# Fitting a minibinder to ribosomal protein uL6

The binder covers a patch of strands and loops on large ribosomal subunit protein uL6 from Staphylothermus marinus. This surface mixes hydrophobic side chains, charged residues and exposed backbone. The 67-residue minibinder meets it with two helices and their connecting loop.

Target sequence: MVKLPHIYEEIDIPENVTVEINGLKVKVNGPKGSIERDFSHVRNIILRKENSKIIVETFFADRRKKALVGTIASHIENMIKGVLKGYRYKLKIIYSHFPITVEVDDRNRIVRIKNFLGEKSDRIAKIIGEDVKVTVKGEDIIVEGIDIEHVGQTAANIELATKVKDKDRRVFADGIYIYDWGEEE

Starting binder: SEARERLAFLASEEADQDMADYLNEYAAQNGGEISPAERAKGKALFRRRFEEYFEEFLREYEERERQ

Predicted starting complex, target first:
Amino acid sequence: MVKLPHIYEEIDIPENVTVEINGLKVKVNGPKGSIERDFSHVRNIILRKENSKIIVETFFADRRKKALVGTIASHIENMIKGVLKGYRYKLKIIYSHFPITVEVDDRNRIVRIKNFLGEKSDRIAKIIGEDVKVTVKGEDIIVEGIDIEHVGQTAANIELATKVKDKDRRVFADGIYIYDWGEEE
Amino acid sequence: SEARERLAFLASEEADQDMADYLNEYAAQNGGEISPAERAKGKALFRRRFEEYFEEFLREYEERERQ
Repeated sequence: MVKLPHIYEEIDIPENVTVEINGLKVKVNGPKGSIERDFSHVRNIILRKENSKIIVETFFADRRKKALVGTIASHIENMIKGVLKGYRYKLKIIYSHFPITVEVDDRNRIVRIKNFLGEKSDRIAKIIGEDVKVTVKGEDIIVEGIDIEHVGQTAANIELATKVKDKDRRVFADGIYIYDWGEEE
Repeated sequence: SEARERLAFLASEEADQDMADYLNEYAAQNGGEISPAERAKGKALFRRRFEEYFEEFLREYEERERQ
């Protein structure tokens, strides 16, 4: 006889959040907007609603599937937090000699980093997702939005734009670095 | 036997996927919910599909052993 081990995770749905499940596609709606995510690439996973909860479950006892259930649950929790509170990353502009100028081009969805190490060519970072807003305040750059995947990737793009790839023995402290992140509110 | 246990494991994986597909498709048509009756139908589907896969895999294995 074959046993069907049952592994599951529950996510509570707050009262001002609605969740739509279409197979393995999830849409979360809240005060700050909506986020969609498609989990259709996974096998042996069931997503369902029960009362005011979302259930992520499997009846197959693969260790990989146990970890996957937890990962999917965390993604859904982050989507809920995003539409409720939002996410924010803070970056610090650091230079010693060549003052760095940062410009946000919302029309082209890019961040231009000028005069990095005296370079004449701009360093460019792409802004990911229409929900993301980038604000420059003095030596700080604020990246905020509702989708943590978008906000995090945008912040990473900005930090990586000032990465020095050369094997030169010079130590470069100049750059733009993430120093804080978390939920807003 | 070990071979038989391995074939049962493989059959259970495929049958579980068929059950997951069935239940997810039902949830898609019913606002994300799966009734207890429909869960029972999913489990019945699993049992039927498991038997089919297991017999198929066992037959193929036994034919290869004769070669």

All structures and outcomes here are computed, not measured. Each round edits the best design so far, called the parent, and is compared with it.

## Round 1: A20P and I34V

Together, these binder edits are predicted to impair binding severely. In the parent, A20 in the first helix rests against target N44, and loop residue I34 against target R48. The variant cannot be placed reliably. Proline may distort the helix, but the edits' effects cannot be separated here.

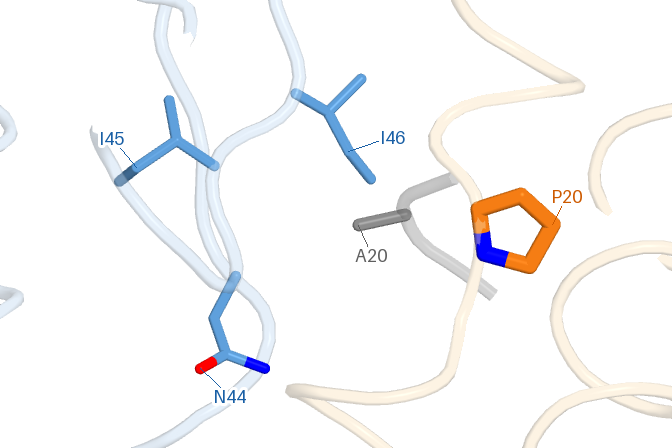
A20P overlaid on the parent's pose near target N44, I45 and I46, with the old side chain gray, the new one orange and target residues blue. In every panel, a dashed line is a polar contact in that particular model; the text counts only contacts that most of the models share.

## Round 2: A28K and R39M

Predicted binding is improved, and this variant becomes the parent. Binder K28 touches target N22, as alanine did. In the second helix, R39 formed a salt bridge with target E57 but sat near the positive target R48. M39 instead lies against R48 and F59. Trading charge repulsion for nonpolar contact plausibly helps, though neither edit is tested alone.

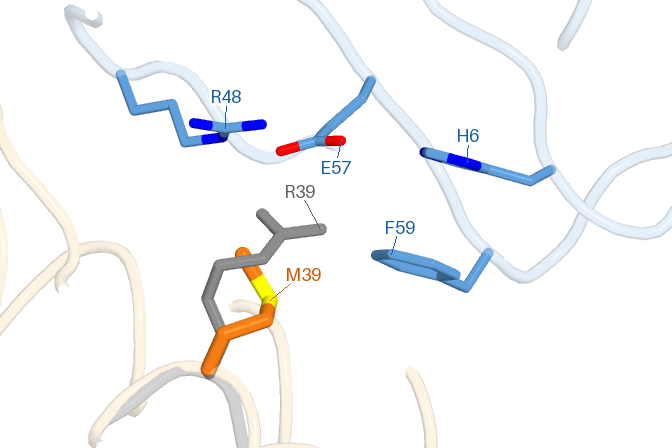
R39M beside target R48, E57 and F59.

## Round 3: E33W

With E33W, predicted binding is essentially unchanged, so the parent stays. The binder's loop glutamate leans on target K49, whereas tryptophan only grazes it. That side-chain contact appears to contribute little.

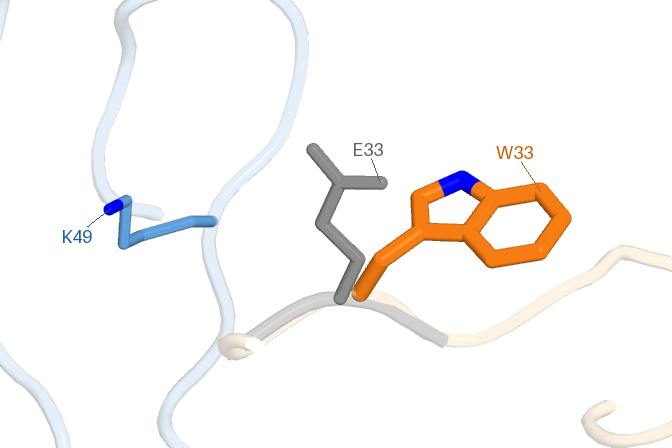
E33W beside target K49.

## Round 4: A20T

A20T sharply decreases predicted affinity and is dropped. Alanine's methyl group sits against target N44, and with threonine no dependable binding arrangement emerges. A branched side chain may crowd this spot, and it also suits a helix less well.

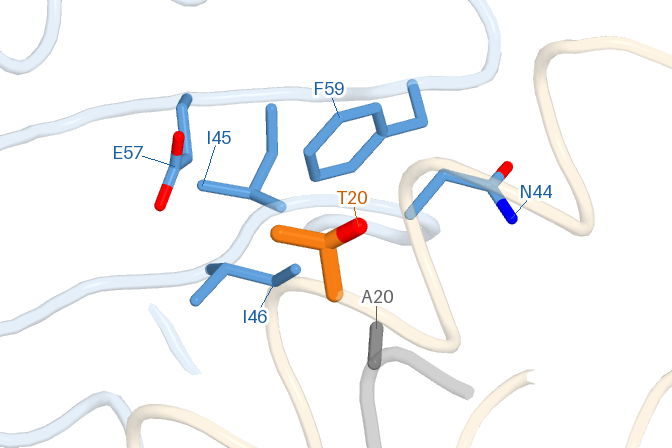
A20T overlaid on the parent's pose near target N44, I45 and I46.

## Round 5: Q17L and N24D

Predicted binding is far weaker with this pair, which is set aside. Binder Q17 touches target R43 and hydrogen-bonds to the backbone of N44, while binder N24 bonds to the backbone of target I45 and L47. Neither replacement side chain can donate a hydrogen bond, a possible cause, although the variant's placement is too uncertain to tell.

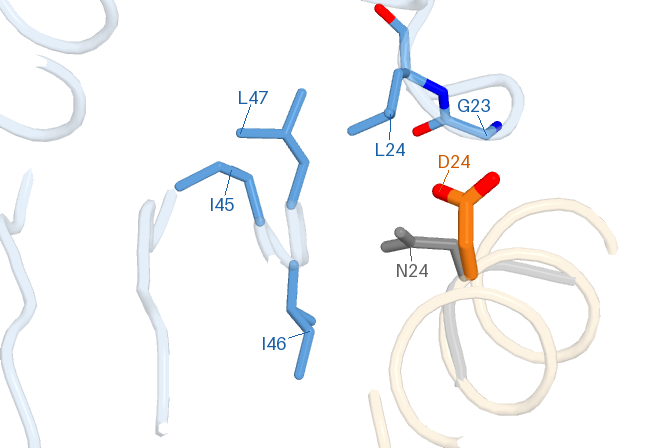
N24D overlaid on the parent's pose near target I45, I46 and L47.

## Round 6: E13H and A20L

These edits greatly reduce predicted binding, leaving the parent in place. Binder E13 touches target F60 and bonds to target N44 through its own backbone. The variant has no reliable docked position. Leucine could overfill the space at position 20, while histidine's share is unknown.

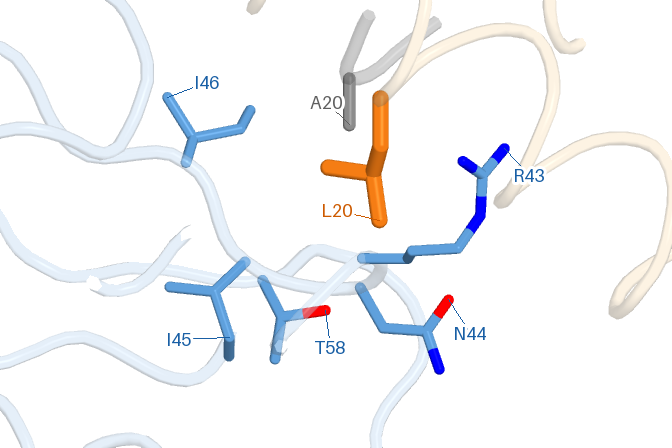
A20L near target R43, N44 and I46.

## Round 7: G32W

Predicted affinity decreases steeply with G32W, and glycine stays. In the binder's loop, G32 makes a backbone-to-backbone hydrogen bond with target K49. The tryptophan variant yields no trustworthy complex. Glycine can adopt backbone angles that other residues resist, and the loop may need them to reach K49.

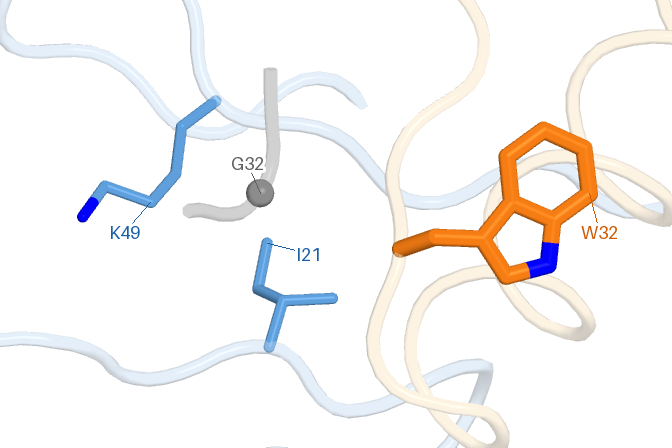
G32W overlaid on the parent's pose near target I21 and K49.

## Round 8: E33R and K43T

This combination is predicted to impair binding heavily and is discarded. Binder R33 only brushes target K49, E50 and N51, and binder T43 gives up the lysine's contact with target F59.

The first helix changes too. Binder F9 and E13 leave target F60, and binder D16 touches target N44 but loses its hydrogen bond there. New salt bridges from E13 to target R64 and K65 evidently do not compensate. Since round 3 tolerated a change at position 33, K43T is the likelier cause, though arginine's positive charge could also matter.

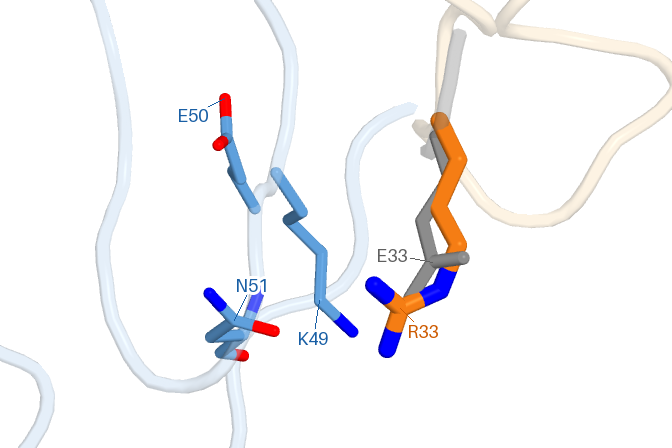
E33R beside target K49, E50 and N51.

## Round 9: S12Q

S12Q increases predicted affinity and is carried into the new parent. Serine, in the binder's first helix, scarcely reaches target K3 and F60. The longer glutamine lies against target V2 and F60 and hydrogen-bonds to the backbone of K3. Binder D16 also gains contact with target N44. Reach combined with a polar tip probably explains the benefit.

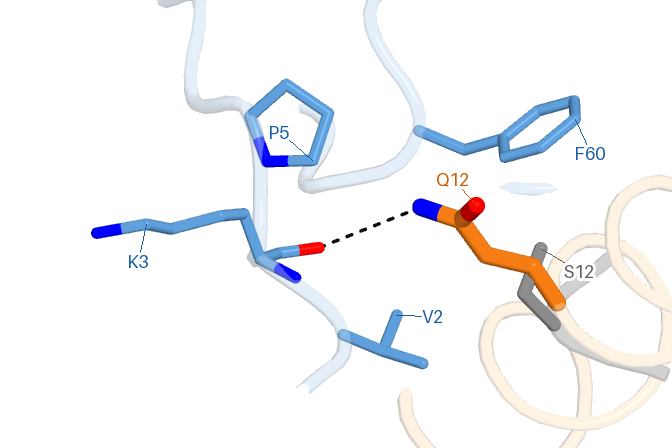
S12Q among target V2, K3, P5 and F60.

## Round 10: F9L and A20T

Predicted binding is much weaker, and neither edit is kept. Binder L9 loses phenylalanine's contact with target F60, while T20 touches target I46 as well as N44. Binder Q12 and D16 lose their hydrogen bonds and E13 leaves F60, although E13 gains a salt bridge to target K65 and binder F46 now meets F60. A20T was damaging alone in round 4, so the cost of F9L remains unclear.

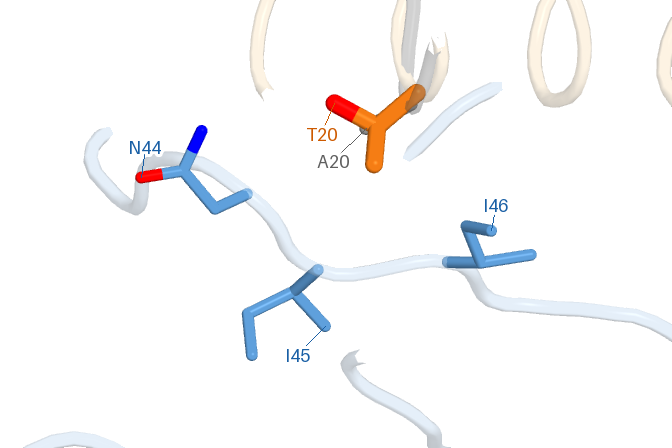
A20T beside target N44, I45 and I46.

## Round 11: N24D

On its own, N24D causes a large drop in predicted affinity and is rejected. The parent's asparagine touches target L24 and bonds to the backbone of I45 and L47. With aspartate, no convincing complex forms in the model. The two are nearly the same size, so the likely problem is losing a hydrogen-bond donor and putting negative charge near backbone oxygens.

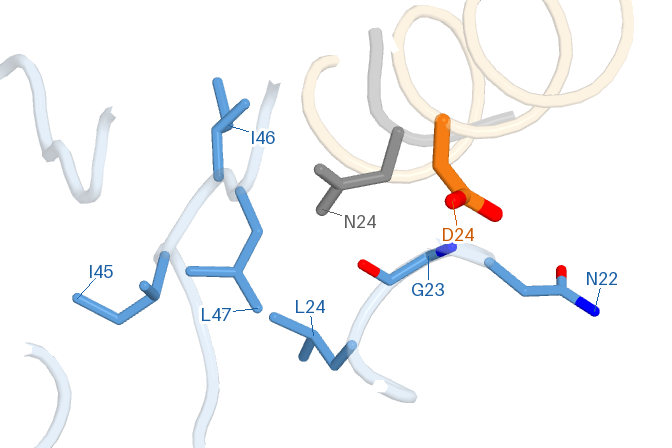
N24D near target L24, I45 and L47.

## Round 12: A20W and F46L

The pair is predicted to weaken binding greatly, so the parent stands. Binder F46, in the second helix, covers target V2 and L4. Leucine may cover them less well, and tryptophan probably cannot fit where A20 meets target N44. With the variant's position unresolved, both explanations are tentative.

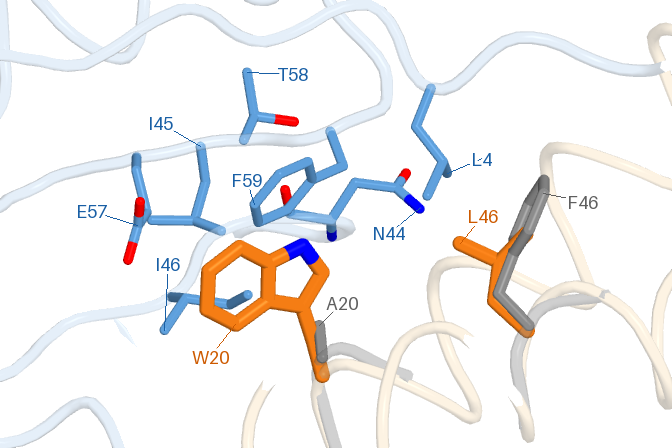
A20W and F46L overlaid on the parent's pose near target L4, N44, I46 and F59.

## Round 13: E13L and A20Q

Predicted binding is again strongly reduced, and both edits are dropped. Binder E13 and A20 both contact target N44 in the parent, but the variant cannot be docked with any certainty. A flexible, polar residue may be no easier to fit at position 20, though E13L could contribute.

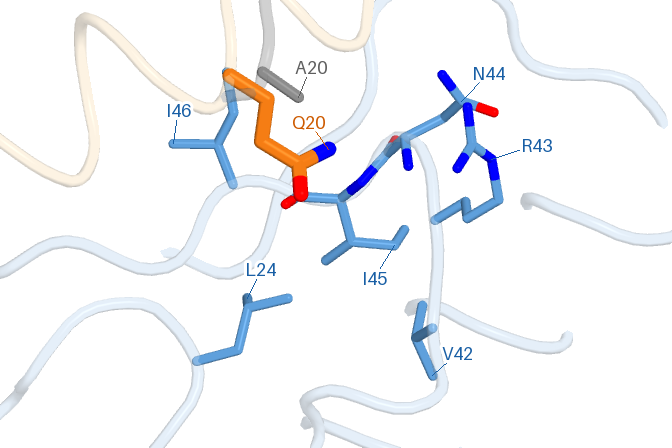
A20Q near target R43, N44, I45 and I46.

## Round 14: A20P

Alone, A20P makes predicted binding far weaker, so alanine remains. Proline touches target N44, I46 and F60, and binder F46 also reaches F60. However, binder F9 leaves F60, Q12 loses its bond to target K3, and E13 its backbone bond to N44. The added contacts seem to come at the cost of unseating the helix.

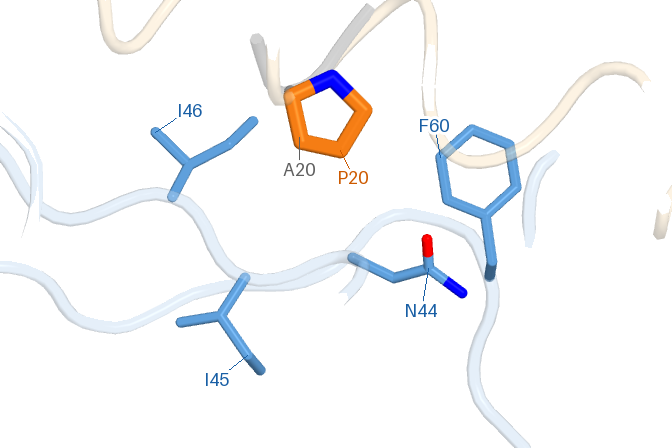
A20P beside target N44, I46 and F60.

## Round 15: Q12V and E14W

These edits lower predicted affinity substantially and are not kept. Binder V12 still touches target V2 and F60 but lacks the hydrogen bond to K3. Binder W14 forfeits glutamate's salt bridge with target R43 and finds no lasting partner. Binder K43 and F46 also lose target L4 and V2, respectively. Either lost polar interaction could matter.

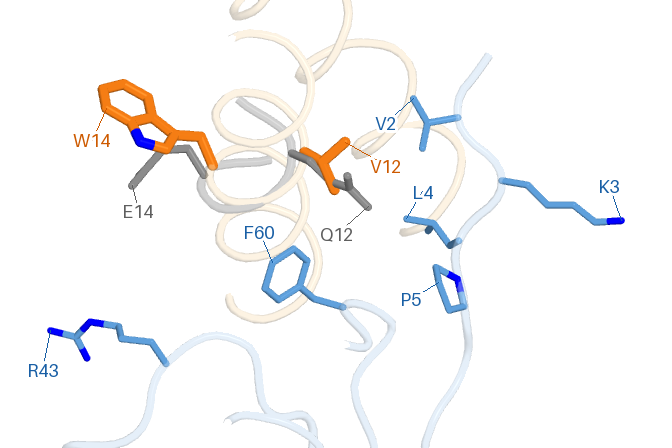
Q12V and E14W near target V2, K3, R43 and F60.

## The final design

The best design is the round 9 variant, carrying S12Q, A28K and R39M. Its interface is modelled with confidence, and its predicted binding is far stronger than the starting binder's.

Final binder: SEARERLAFLAQEEADQDMADYLNEYAKQNGGEISPAEMAKGKALFRRRFEEYFEEFLREYEERERQ

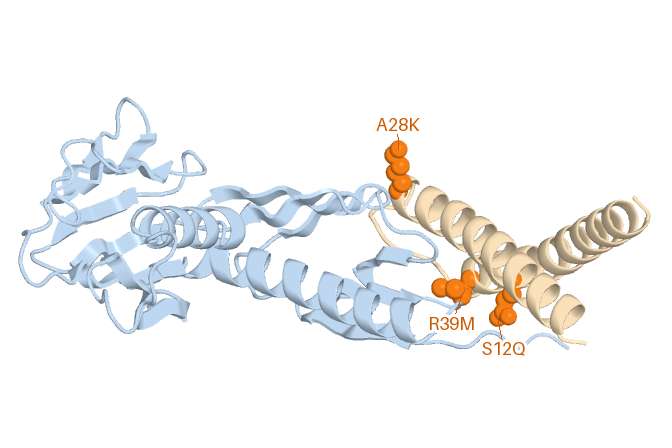
The final complex, with the target pale blue, the binder pale orange and side chains that differ from the start as orange spheres.

## What this target wants

The predictions favor neutral amides facing the target's exposed backbone: binder Q12 at K3 and binder N24 at I45 and L47. Binder D16 and Q17 add hydrogen bonds to target N44, and binder E14 pairs with target R43, though these three are never edited alone.

The favored model also covers the target's hydrophobic residues, with binder F9 on F60, M19, M39 and K43 on F59, and F46 and F50 near the target's N-terminus. Beside target R48, an uncharged side chain appears preferable to arginine.

Above all, the predictions favor keeping alanine at binder position 20 and glycine at 32, while position 33 tolerates tryptophan. They argue against bulk, branching or proline at 20, aspartate at 24, and extra contacts that cost the first helix its hydrogen bonds.